# Reading an antibody interface on a CENP-V/GFA protein

An aspartate sits between a histidine and a glycine on our target, a CENP-V/GFA domain-containing protein from Sulfitobacter. An antibody Fv is modelled against the surrounding surface.

Target sequence: MSEQIELSGNCMCGAVTVTATASDPVLRACHCEMCRQHNSFAFVNIQTDADSIKISGPVKVFKSSDWAQRAFCETCGSTLWCGMQHDGSRNLAAGLFPDLGGAKMVQEYFSDDCLIGDGFAGDHQKLTRQETFALFAPSEGDNQ

Starting Fv: VH: QVQLQESGPGLVKPSETLSLTCTVSGFDDPVFNIHWVRQAPGKGLEWLGVIELDGDTTYNTPFTSRLTISVDTSKNQFSLKLSSVTAADTAVYYCARLLDNYFLHWGQGTLVTVSS VL: EIVLTQSPDFQSVTPKEKVTITCRASQSIGKSLHWYQQKPDQSPKLLIKHASKLQSGIPSRFSGSGSGTDFTLTINSLEAEDAATYYCQQSDGFRTTFGQGTKLEIK

Modelled complex:
């Protein structure tokens, strides 16, 4: 069994609080254009147990594409999460939490969209746009 | 505590419109990804459709001409309307919330009988 | 549309036996396959999420495995209370489908 951690954090103004547990806490970064527009550079998230996420306060959600939605504090603008509309996922912004329990970065997505060289330091996987799409594509493998 | 509760008439006449409401409470965040699922007596689960945050809907193919799902976000109330019903539409109707592709929270279900 | 086909449709089982239920997807769905138990007059209850992750509060005799198109739910030592109907489910970002169900009865 993986080591479970508890996360507690809030937005910049304190009006939104977020708690979650993570049975497999890892970090991921996304460098795609919309993630950069929403987060200034990369969206770094921490993997949590979806059914443990509790969010309270003035949350606004924006449908940023046919697939993605992005939440932020309506009062202060702090990024809360990004998720896919259809699966109900919420990838929590790692910066909400003062302590990540030692979680490590395991993947960077859209690394060829990264505006400054090599992204984050480390030996973790860095995927191109094409590789990222291949990882998340439904296995409608027309070319099997 | 998160709660979903279906309500509506238990009896509907053939050719009329079935109308149900799902009231969602116990959330402080915006409620999204509420799906409707039904189950005819003695039969399996049949997905009907979903409404997304922006009001976009996706319906199971057999229901596209008869089904309307809507939301009143100010009341966290989700509505289902199924027109031109027949006895084949007799079922228990559930609302459920999708989280990370699975359904954890289900309503208790409400039986709707289509009968003269 | 992704079709989920369960096997068997019905099984009469003896307590303490190992029971295996399968679900086959018409195309690969990775590990996005979830299992539910439904007892008469109750809402479905989540057992296994993402093919193999046991939901909190579910007894450890339940387990799941598989990826791609072939998935298995296992009850390693059946108890009388496990008599129920079991469903697999997937969602592909737009649409949701359920398997047709597998009914377990106690001999």
């Amino acid at each position: 069994m993986s080591e479970q951690i508890e996360l507690s954090g809030n937005c910049m103004c304190g009006a939104v609080t977020v708690t979650a547990t993570a049975s497999d806490p890892v970090l991921r970064a996304c460098h795609c254009e919309m993630c950069r527009q929403h987060n200034s550079f990369a969206f770094v998230n921490i993997q949590t147990d979806a059914d443990s996420i509790k969010i309270s306060g003035p949350v606004k959600v924006f449908k940023s594409s046919d697939w993605a939605q992005r939440a932020f504090c309506e009062t202060c603008g702090s990024t809360l999460w990004c998720g896919m509309q259809h699966d109900g996922s919420r990838n929590l912004a790692a910066g909400l939490f003062p302590d990540l329990g030692g979680a490590k970065m395991v993947q960077e997505y859209f690394s060829d969209d990264c505006l400054i060289g090599d992204g984050f330091a480390g030996d973790h996987q860095k995927l191109t746009r094409q590789e990222t799409f291949a990882l998340f594509a439904p296995s409608e493998g027309d070319n099997q | 505590q998160v709660q979903l509760q279906e309500s509506g008439p238990g009896l509907v006449k053939p050719s009329e419109t079935l109308s149900l409401t799902c009231t969602v409470s116990g959330f402080d965040d915006p409620v999204f990804n509420i799906h409707w699922v039904r189950q005819a007596p003695g039969k399996g689960l049949e997905w009907l459709g979903v409404i997304e945050l922006d009001g976009d809907t996706t319906y199971n193919t057999p229901f596209t001409s008869r089904l309307t799902i809507s939301v009143d976000t100010s009341k966290n109330q989700f509505s289902l309307k199924l027109s031109s019903v027949t006895a084949a539409d007799t079922a228990v109707y559930y609302c459920a919330r999708l989280l990370d592709n699975y359904f954890l929270h289900w309503g208790q279900g409400t039986l709707v009988t289509v009968s003269s | 549309e992704i079709v989920l086909t369960q096997s068997p449709d019905f099984q009469s089982v003896t307590p303490k036996e190992k029971v295996t239920i399968t679900c086959r997807a018409s195309q690969s769905i990775g590990k996005s396959l979830h299992w539910y138990q439904q007892k008469p007059d109750q809402s479905p209850k989540l057992l296994i999420k993402h093919a193999s992750k046991l939901q909190s509060g579910i007894p450890s005799r339940f387990s799941g495995s598989g990826s791609g198109t072939d998935f298995t739910l296992t009850i390693n030592s059946l108890e009388a209370e496990d008599a129920a109907t079991y469903y697999c489910q997937q969602s592909d970002g737009f649409r949701t489908t359920f398997g047709q169900g597998t009914k377990l009865e106690i001999k």

Every structure here, and every verdict on binding, comes from computation rather than measurement. Antibody residues are marked VH or VL and numbered sequentially along each chain; unmarked residues belong to the target. Each mutant is built on and compared with the working design, the best so far.

## The heavy-chain loops

Is VH Phe32→Leu + VH Leu98→Ile a better binder than the starting design? The phenylalanine, in CDR-H1, rests against Gln69, Trp81 and Arg90, while the CDR-H3 leucine meets Asp87.

No, it is predicted to bind worse. VH Ile98 still meets Asp87, but VH Leu32 finds no lasting partner. Lost aromatic packing may be responsible, though the two substitutions cannot be separated.

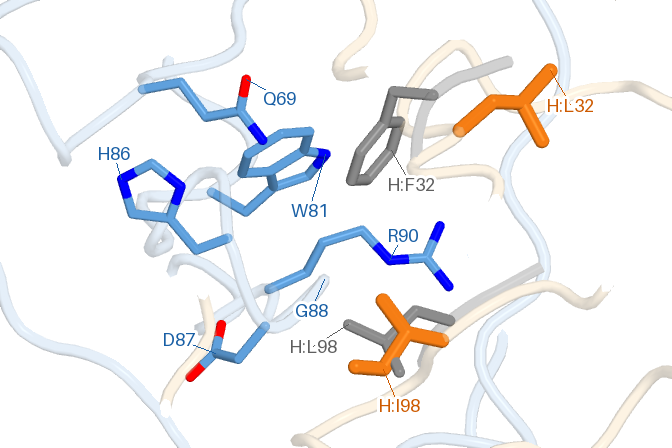
VH Phe32→Leu + VH Leu98→Ile near Gln69, Trp81, Asp87 and Arg90, with old side chains gray, new ones orange and target residues blue. Only one of the repeated predictions is pictured each time, with dashes for its possible hydrogen bonds; some don't hold up in repeat predictions, and the text doesn't count them.

Should we prioritize VH Asp28→Ile + VH Asp56→Trp? The first aspartate, in CDR-H1, grazes Ile55 and Ser56; the second, in CDR-H2, forms a salt bridge with Lys63.

No, predicted binding falls sharply. The mutant cannot be placed reliably on the target, so its contacts are unknown. Trading a salt bridge for a bulky ring is one possible cause.

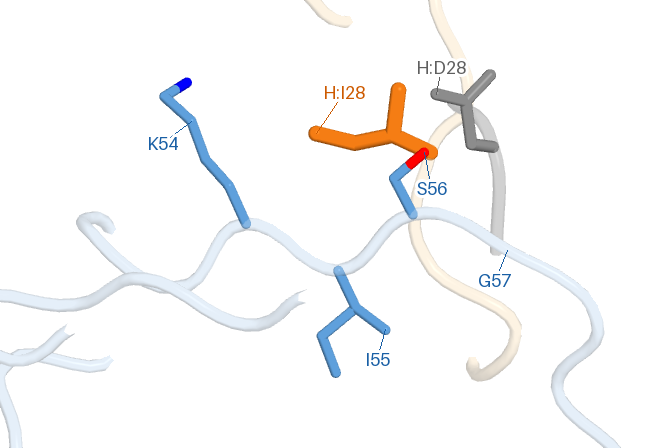
VH Asp28→Ile near Ile55 and Ser56, with the mutant laid onto the working design's pose.

Does swapping in VH Asp100→Gln change the hold? This CDR-H3 aspartate lies against Ala50 and makes a backbone-to-backbone hydrogen bond with Asp87, despite their like charges.

Yes, the modelled hold is far weaker. No dependable binding arrangement emerges. Removing repulsion sounds helpful, but the short aspartate's fit may matter more.

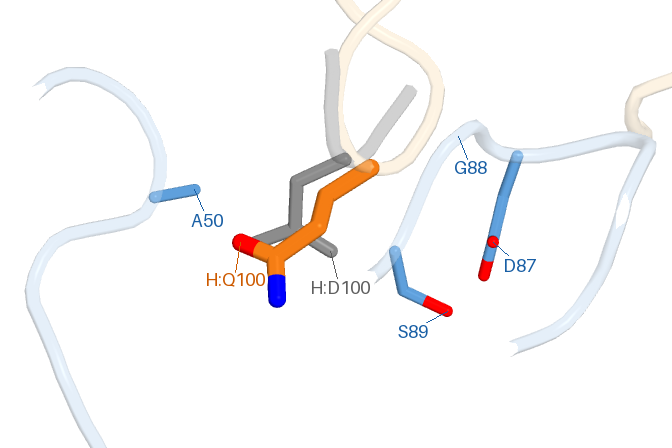
VH Asp100→Gln beside Ala50, Asp87, Gly88 and Ser89.

## The target's tail and the Gln85–Asp87 stretch

Would you agree that VL Asp92→Ser makes a better binder? The original CDR-L3 aspartate has no consistent target contact.

Agreed: it is predicted to bind better, and it joins the working design. The serine brushes Pro138 and Ser139 in the target's tail. Such light contacts explain little, although shedding a negative charge near this acidic tail may help.

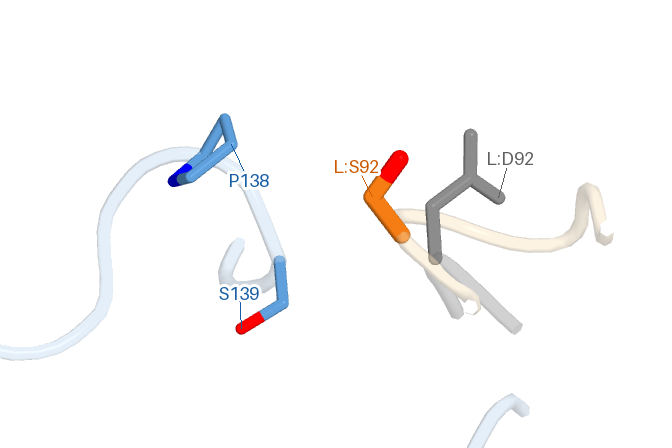
VL Asp92→Ser beside Pro138 and Ser139.

Does VH Glu52→Tyr deserve priority? This CDR-H2 glutamate forms a salt bridge with Lys63.

Yes, computed binding rises, and the tyrosine is carried forward. It gives up the bridge and settles against Gln85 and His86. With VH Asp54 and VH Asp56 already serving Lys63, a ring probably adds more than a third acid does.

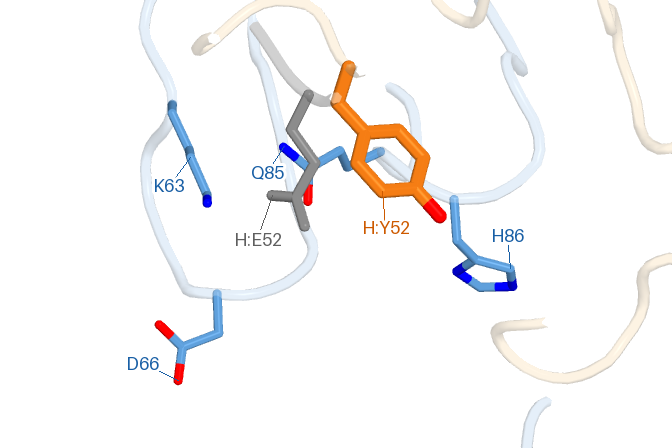
VH Glu52→Tyr among Lys63, Gln85 and His86.

With VH Asp100→Ser, does the antibody hold on any differently? The aspartate touches Ala50 and bonds to the backbone of Asp87.

Yes, it is expected to lose some hold. Serine keeps the backbone bond but no longer reaches Ala50, suggesting that this packing outweighs any relief from repulsion.

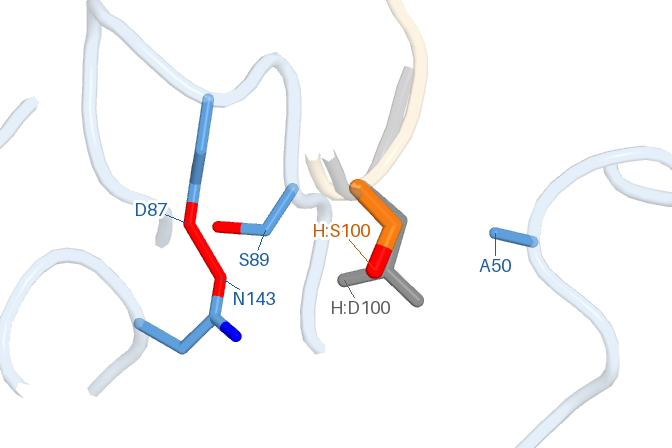
VH Asp100→Ser near Ala50, Asp87 and Ser89.

Suppose someone calls VH Asp54→Tyr + VH Asp100→Arg an improvement: do you agree? In CDR-H2, VH Asp54 lies along Lys63, pairs with its charge and hydrogen-bonds to Gln85. VH Asp100 contacts Ala50 and Asp87.

Disagree; predicted binding is far worse. The tyrosine still touches Lys63 and bonds to the backbone of Val61, but the salt bridge and Gln85 bond vanish. The arginine keeps the Asp87 backbone bond and reaches Ser89 and Asn91 while losing Ala50. The new contacts apparently cannot replace the old, and either substitution could be at fault.

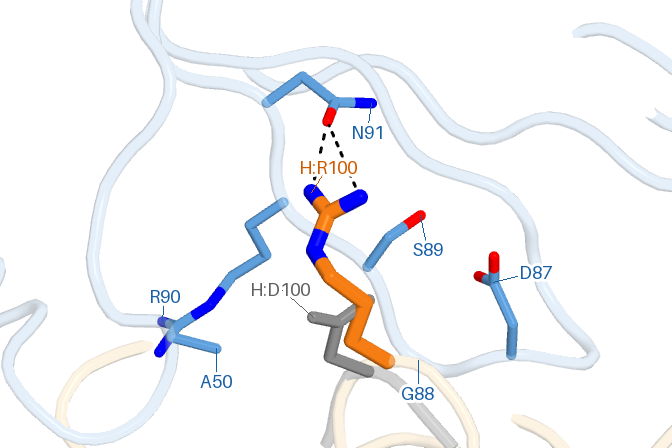
VH Asp100→Arg near Ala50, Asp87, Ser89 and Asn91.

Should VH Asn101→Trp be high on the list to make? This CDR-H3 asparagine rests against Asp87, and their backbones share a hydrogen bond.

No, expected binding falls. Tryptophan preserves both interactions and adds packing against His86, so the contacts do not explain the loss. Its bulk may strain the loop.

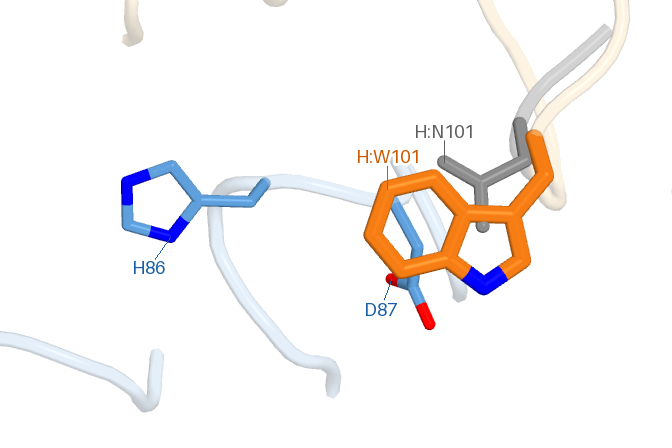
VH Asn101→Trp beside His86 and Asp87.

Would VH Tyr52→Asp alter the grip? The tyrosine currently lies against Gln85 and His86.

Yes, the predicted grip loosens. Aspartate restores a salt bridge to Lys63 but loses the ring's packing, even as VL Phe94 picks up Gln85. Both acids trail tyrosine here, which suggests that packing is this position's more useful job.

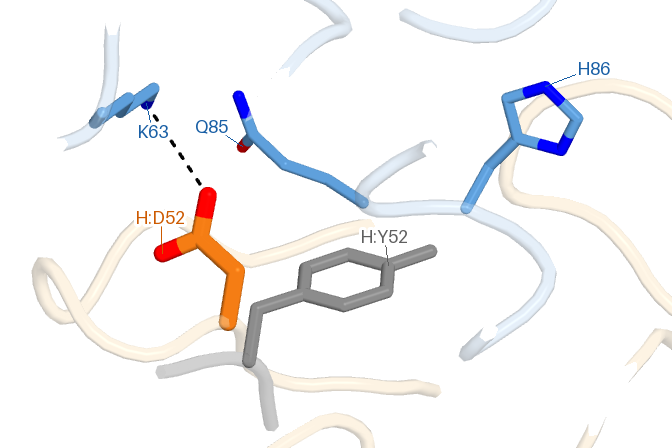
VH Tyr52→Asp among Lys63, Gln85 and His86.

Is it fair to say that VH Leu53→Met + VH Asp100→Ser beats the working design? The CDR-H2 leucine meets Val61, and the aspartate meets Ala50 and Asp87.

No, it is computed to bind worse. Methionine has no stable contact, serine retains only the Asp87 backbone bond, and VH Asp54 loses its packing against Lys63. Because the serine was already unfavorable alone, methionine's share is uncertain.

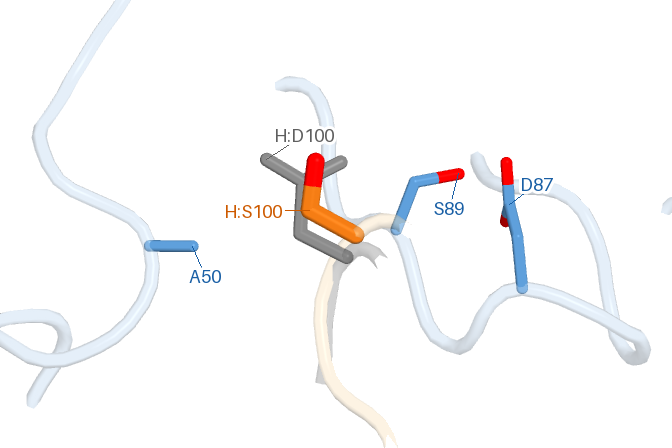
VH Asp100→Ser in the double mutant, near Ala50, Asp87 and Ser89.

Is VH Asn101→Gly + VH Leu104→Tyr one to prioritize? Both sit in CDR-H3, where the asparagine contacts Asp87 and the leucine contacts Asp51.

Yes, predicted binding rises, and both enter the working design. Glycine keeps the Asp87 backbone bond, and tyrosine keeps the Asp51 packing. Nearby, VH Leu99 now meets Ala50, while VH Tyr102 touches and hydrogen-bonds to Asp51. The loop may settle more snugly, but neither substitution can be credited alone.

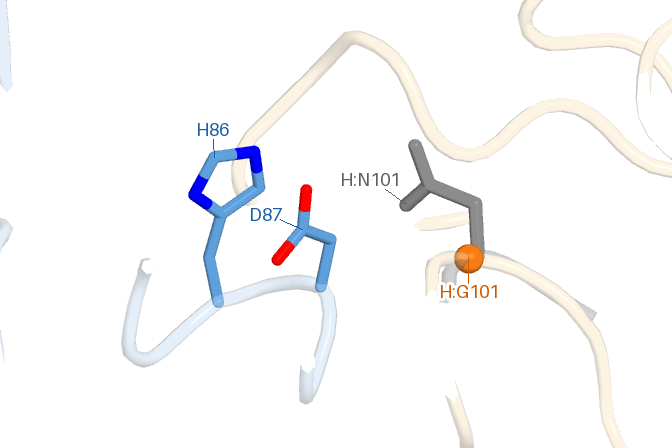
VH Asn101→Gly beside His86 and Asp87.

## The CDR-L3 and CDR-H1 flanks

If we swap in VL Phe94→Tyr, does the hold change? This CDR-L3 ring sits against His86 and Pro138.

Not really; the modelled hold is about the same, so phenylalanine stays. Tyrosine keeps both partners and adds Asp142 and Asn143, which may be too mobile near the chain's end to contribute much.

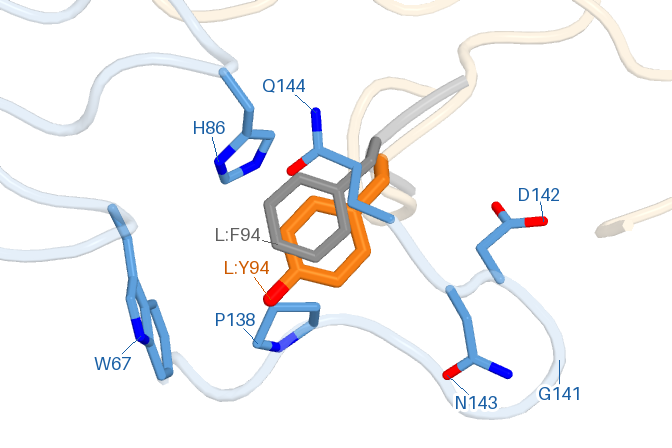
VL Phe94→Tyr near His86, Pro138, Asp142 and Asn143.

Would you call VL Gly93→Asn + VL Phe94→Tyr a stronger binder? The glycine skims His86, Ser139 and Glu140, while the phenylalanine meets His86 and Pro138.

No, it is predicted to be about equal and is not kept. Asparagine only brushes His86. Tyrosine lies against Gln85 and His86, bonding to Gln85 and the backbone of Asp66. Elsewhere, VH Asp29 gains a backbone bond with Ile55, but VH Tyr52 loses His86, so gains and losses may cancel.

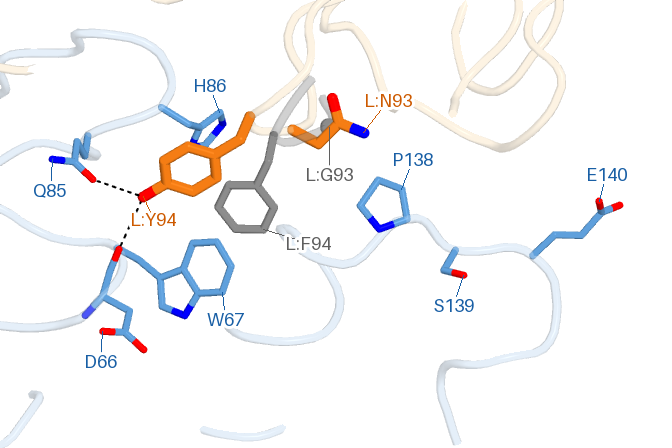
VL Gly93→Asn + VL Phe94→Tyr near Asp66, Gln85, His86 and Pro138.

Is there reason to favor VH Phe32→Gln? In the current working design, this ring contacts Gly88 and Arg90.

No particular reason; computed binding is essentially unchanged, and phenylalanine remains. Glutamine leans on Trp81 instead. That may compensate, whereas the earlier leucine found no partner.

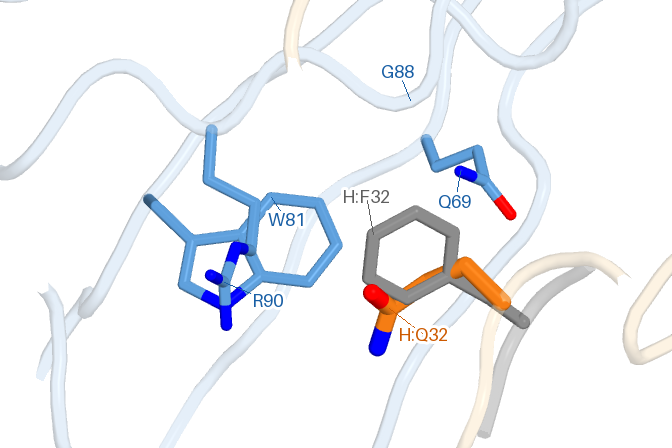
VH Phe32→Gln among Gln69, Trp81, Gly88 and Arg90.

Does VL Gly93→Ala make any difference to the grip? The glycine has only glancing contact with His86, Ser139 and Glu140.

Hardly; the expected grip is similar, and glycine stays. Alanine grazes His86 and Ser139, while VL Ser92 loses a hydrogen bond to Ser139. That bond may therefore contribute little.

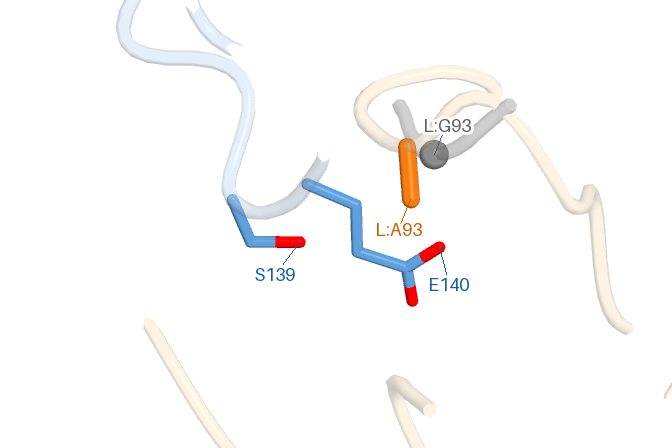
VL Gly93→Ala beside Ser139 and Glu140.

Do you agree that VH Asp28→Ser + VL Ser92→Leu improves on the working design? The aspartate skims Ile55, and the existing serine hydrogen-bonds to both the backbone and side chain of Ser139.

Disagree; predicted binding is about level, and neither is adopted. VH Ser28 bonds to the backbone of Ile55 and meets Ser56, while VL Leu92 loses the Ser139 bonds and merely brushes His86. The effects may offset each other, or both may be small.

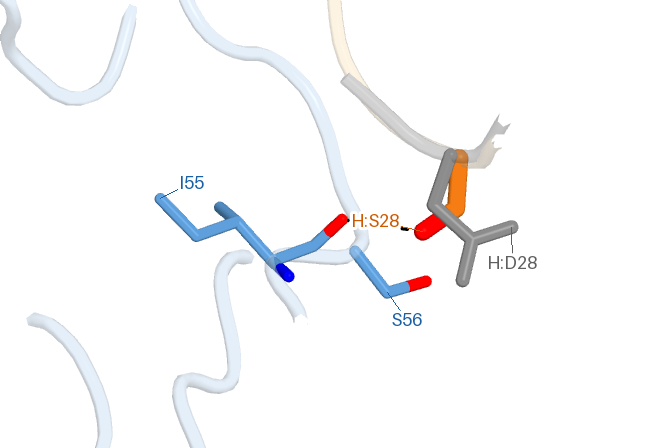
VH Asp28→Ser beside Ile55 and Ser56.

Should VL Arg95→Asn move up the queue? This CDR-L3 arginine makes no persistent target contact.

There is no clear reason; modelled binding stays about the same, and arginine is retained. Asparagine also lacks a lasting partner, which probably explains the indifference.

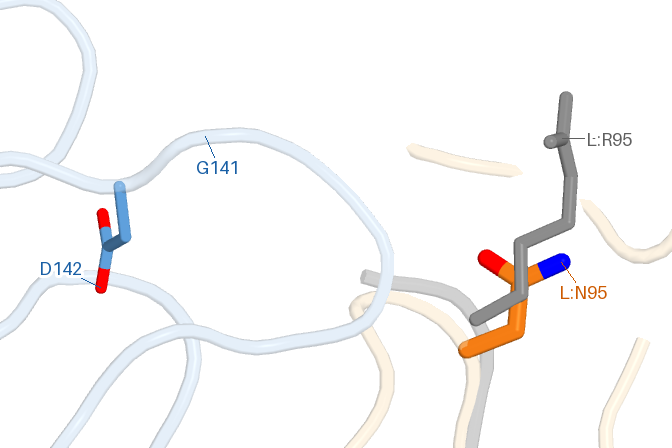
VL Arg95→Asn near Gly141 and Asp142.

## The whole interface

The best design carries VL Asp92→Ser + VH Glu52→Tyr + VH Asn101→Gly + VH Leu104→Tyr. It is predicted to bind far better than the start, with a confidently modelled interface.

Final Fv: VH: QVQLQESGPGLVKPSETLSLTCTVSGFDDPVFNIHWVRQAPGKGLEWLGVIYLDGDTTYNTPFTSRLTISVDTSKNQFSLKLSSVTAADTAVYYCARLLDGYFYHWGQGTLVTVSS VL: EIVLTQSPDFQSVTPKEKVTITCRASQSIGKSLHWYQQKPDQSPKLLIKHASKLQSGIPSRFSGSGSGTDFTLTINSLEAEDAATYYCQQSSGFRTTFGQGTKLEIK

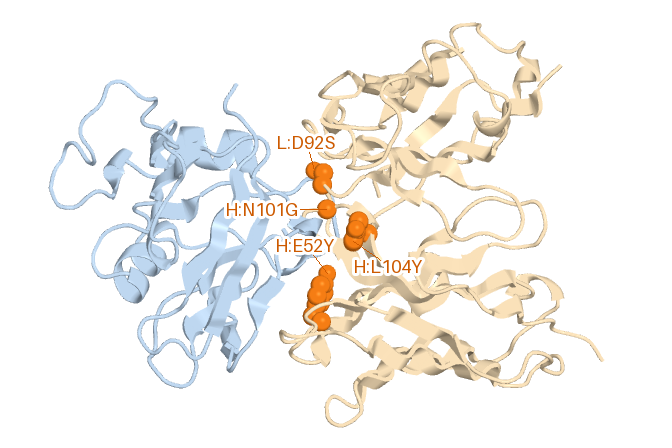
The final complex, with the target pale blue, the antibody pale orange and side chains that differ from the start as orange spheres.

The predictions favor a CDR-H3 whose backbone pairs with Asp87 and Gly88. They support keeping VH Asp100 against Ala50 despite the nearby like charge, and taking VH Gly101 and VH Tyr104 together. Asp51 is then surrounded by VH Tyr102, VH Tyr104, VL Lys49 and VL Gln55, which supply packing, a positive charge and hydrogen bonds.

In CDR-H2, they favor tyrosine at VH 52 against Gln85 and His86, alongside the retained leucine at VH 53 against Val61 and the acids at VH 54 and VH 56 facing Lys63. On the flanks, neutral serine is preferred to aspartate at VL 92, either phenylalanine or tyrosine suits VL 94, and VH 32 accepts glutamine as well as phenylalanine.

The predictions argue against an acid at VH 52, tryptophan at VH 101 and every tested replacement of VH Asp100. Exchanging the Lys63 salt bridges for large rings also looks risky, although that evidence comes only from double mutants.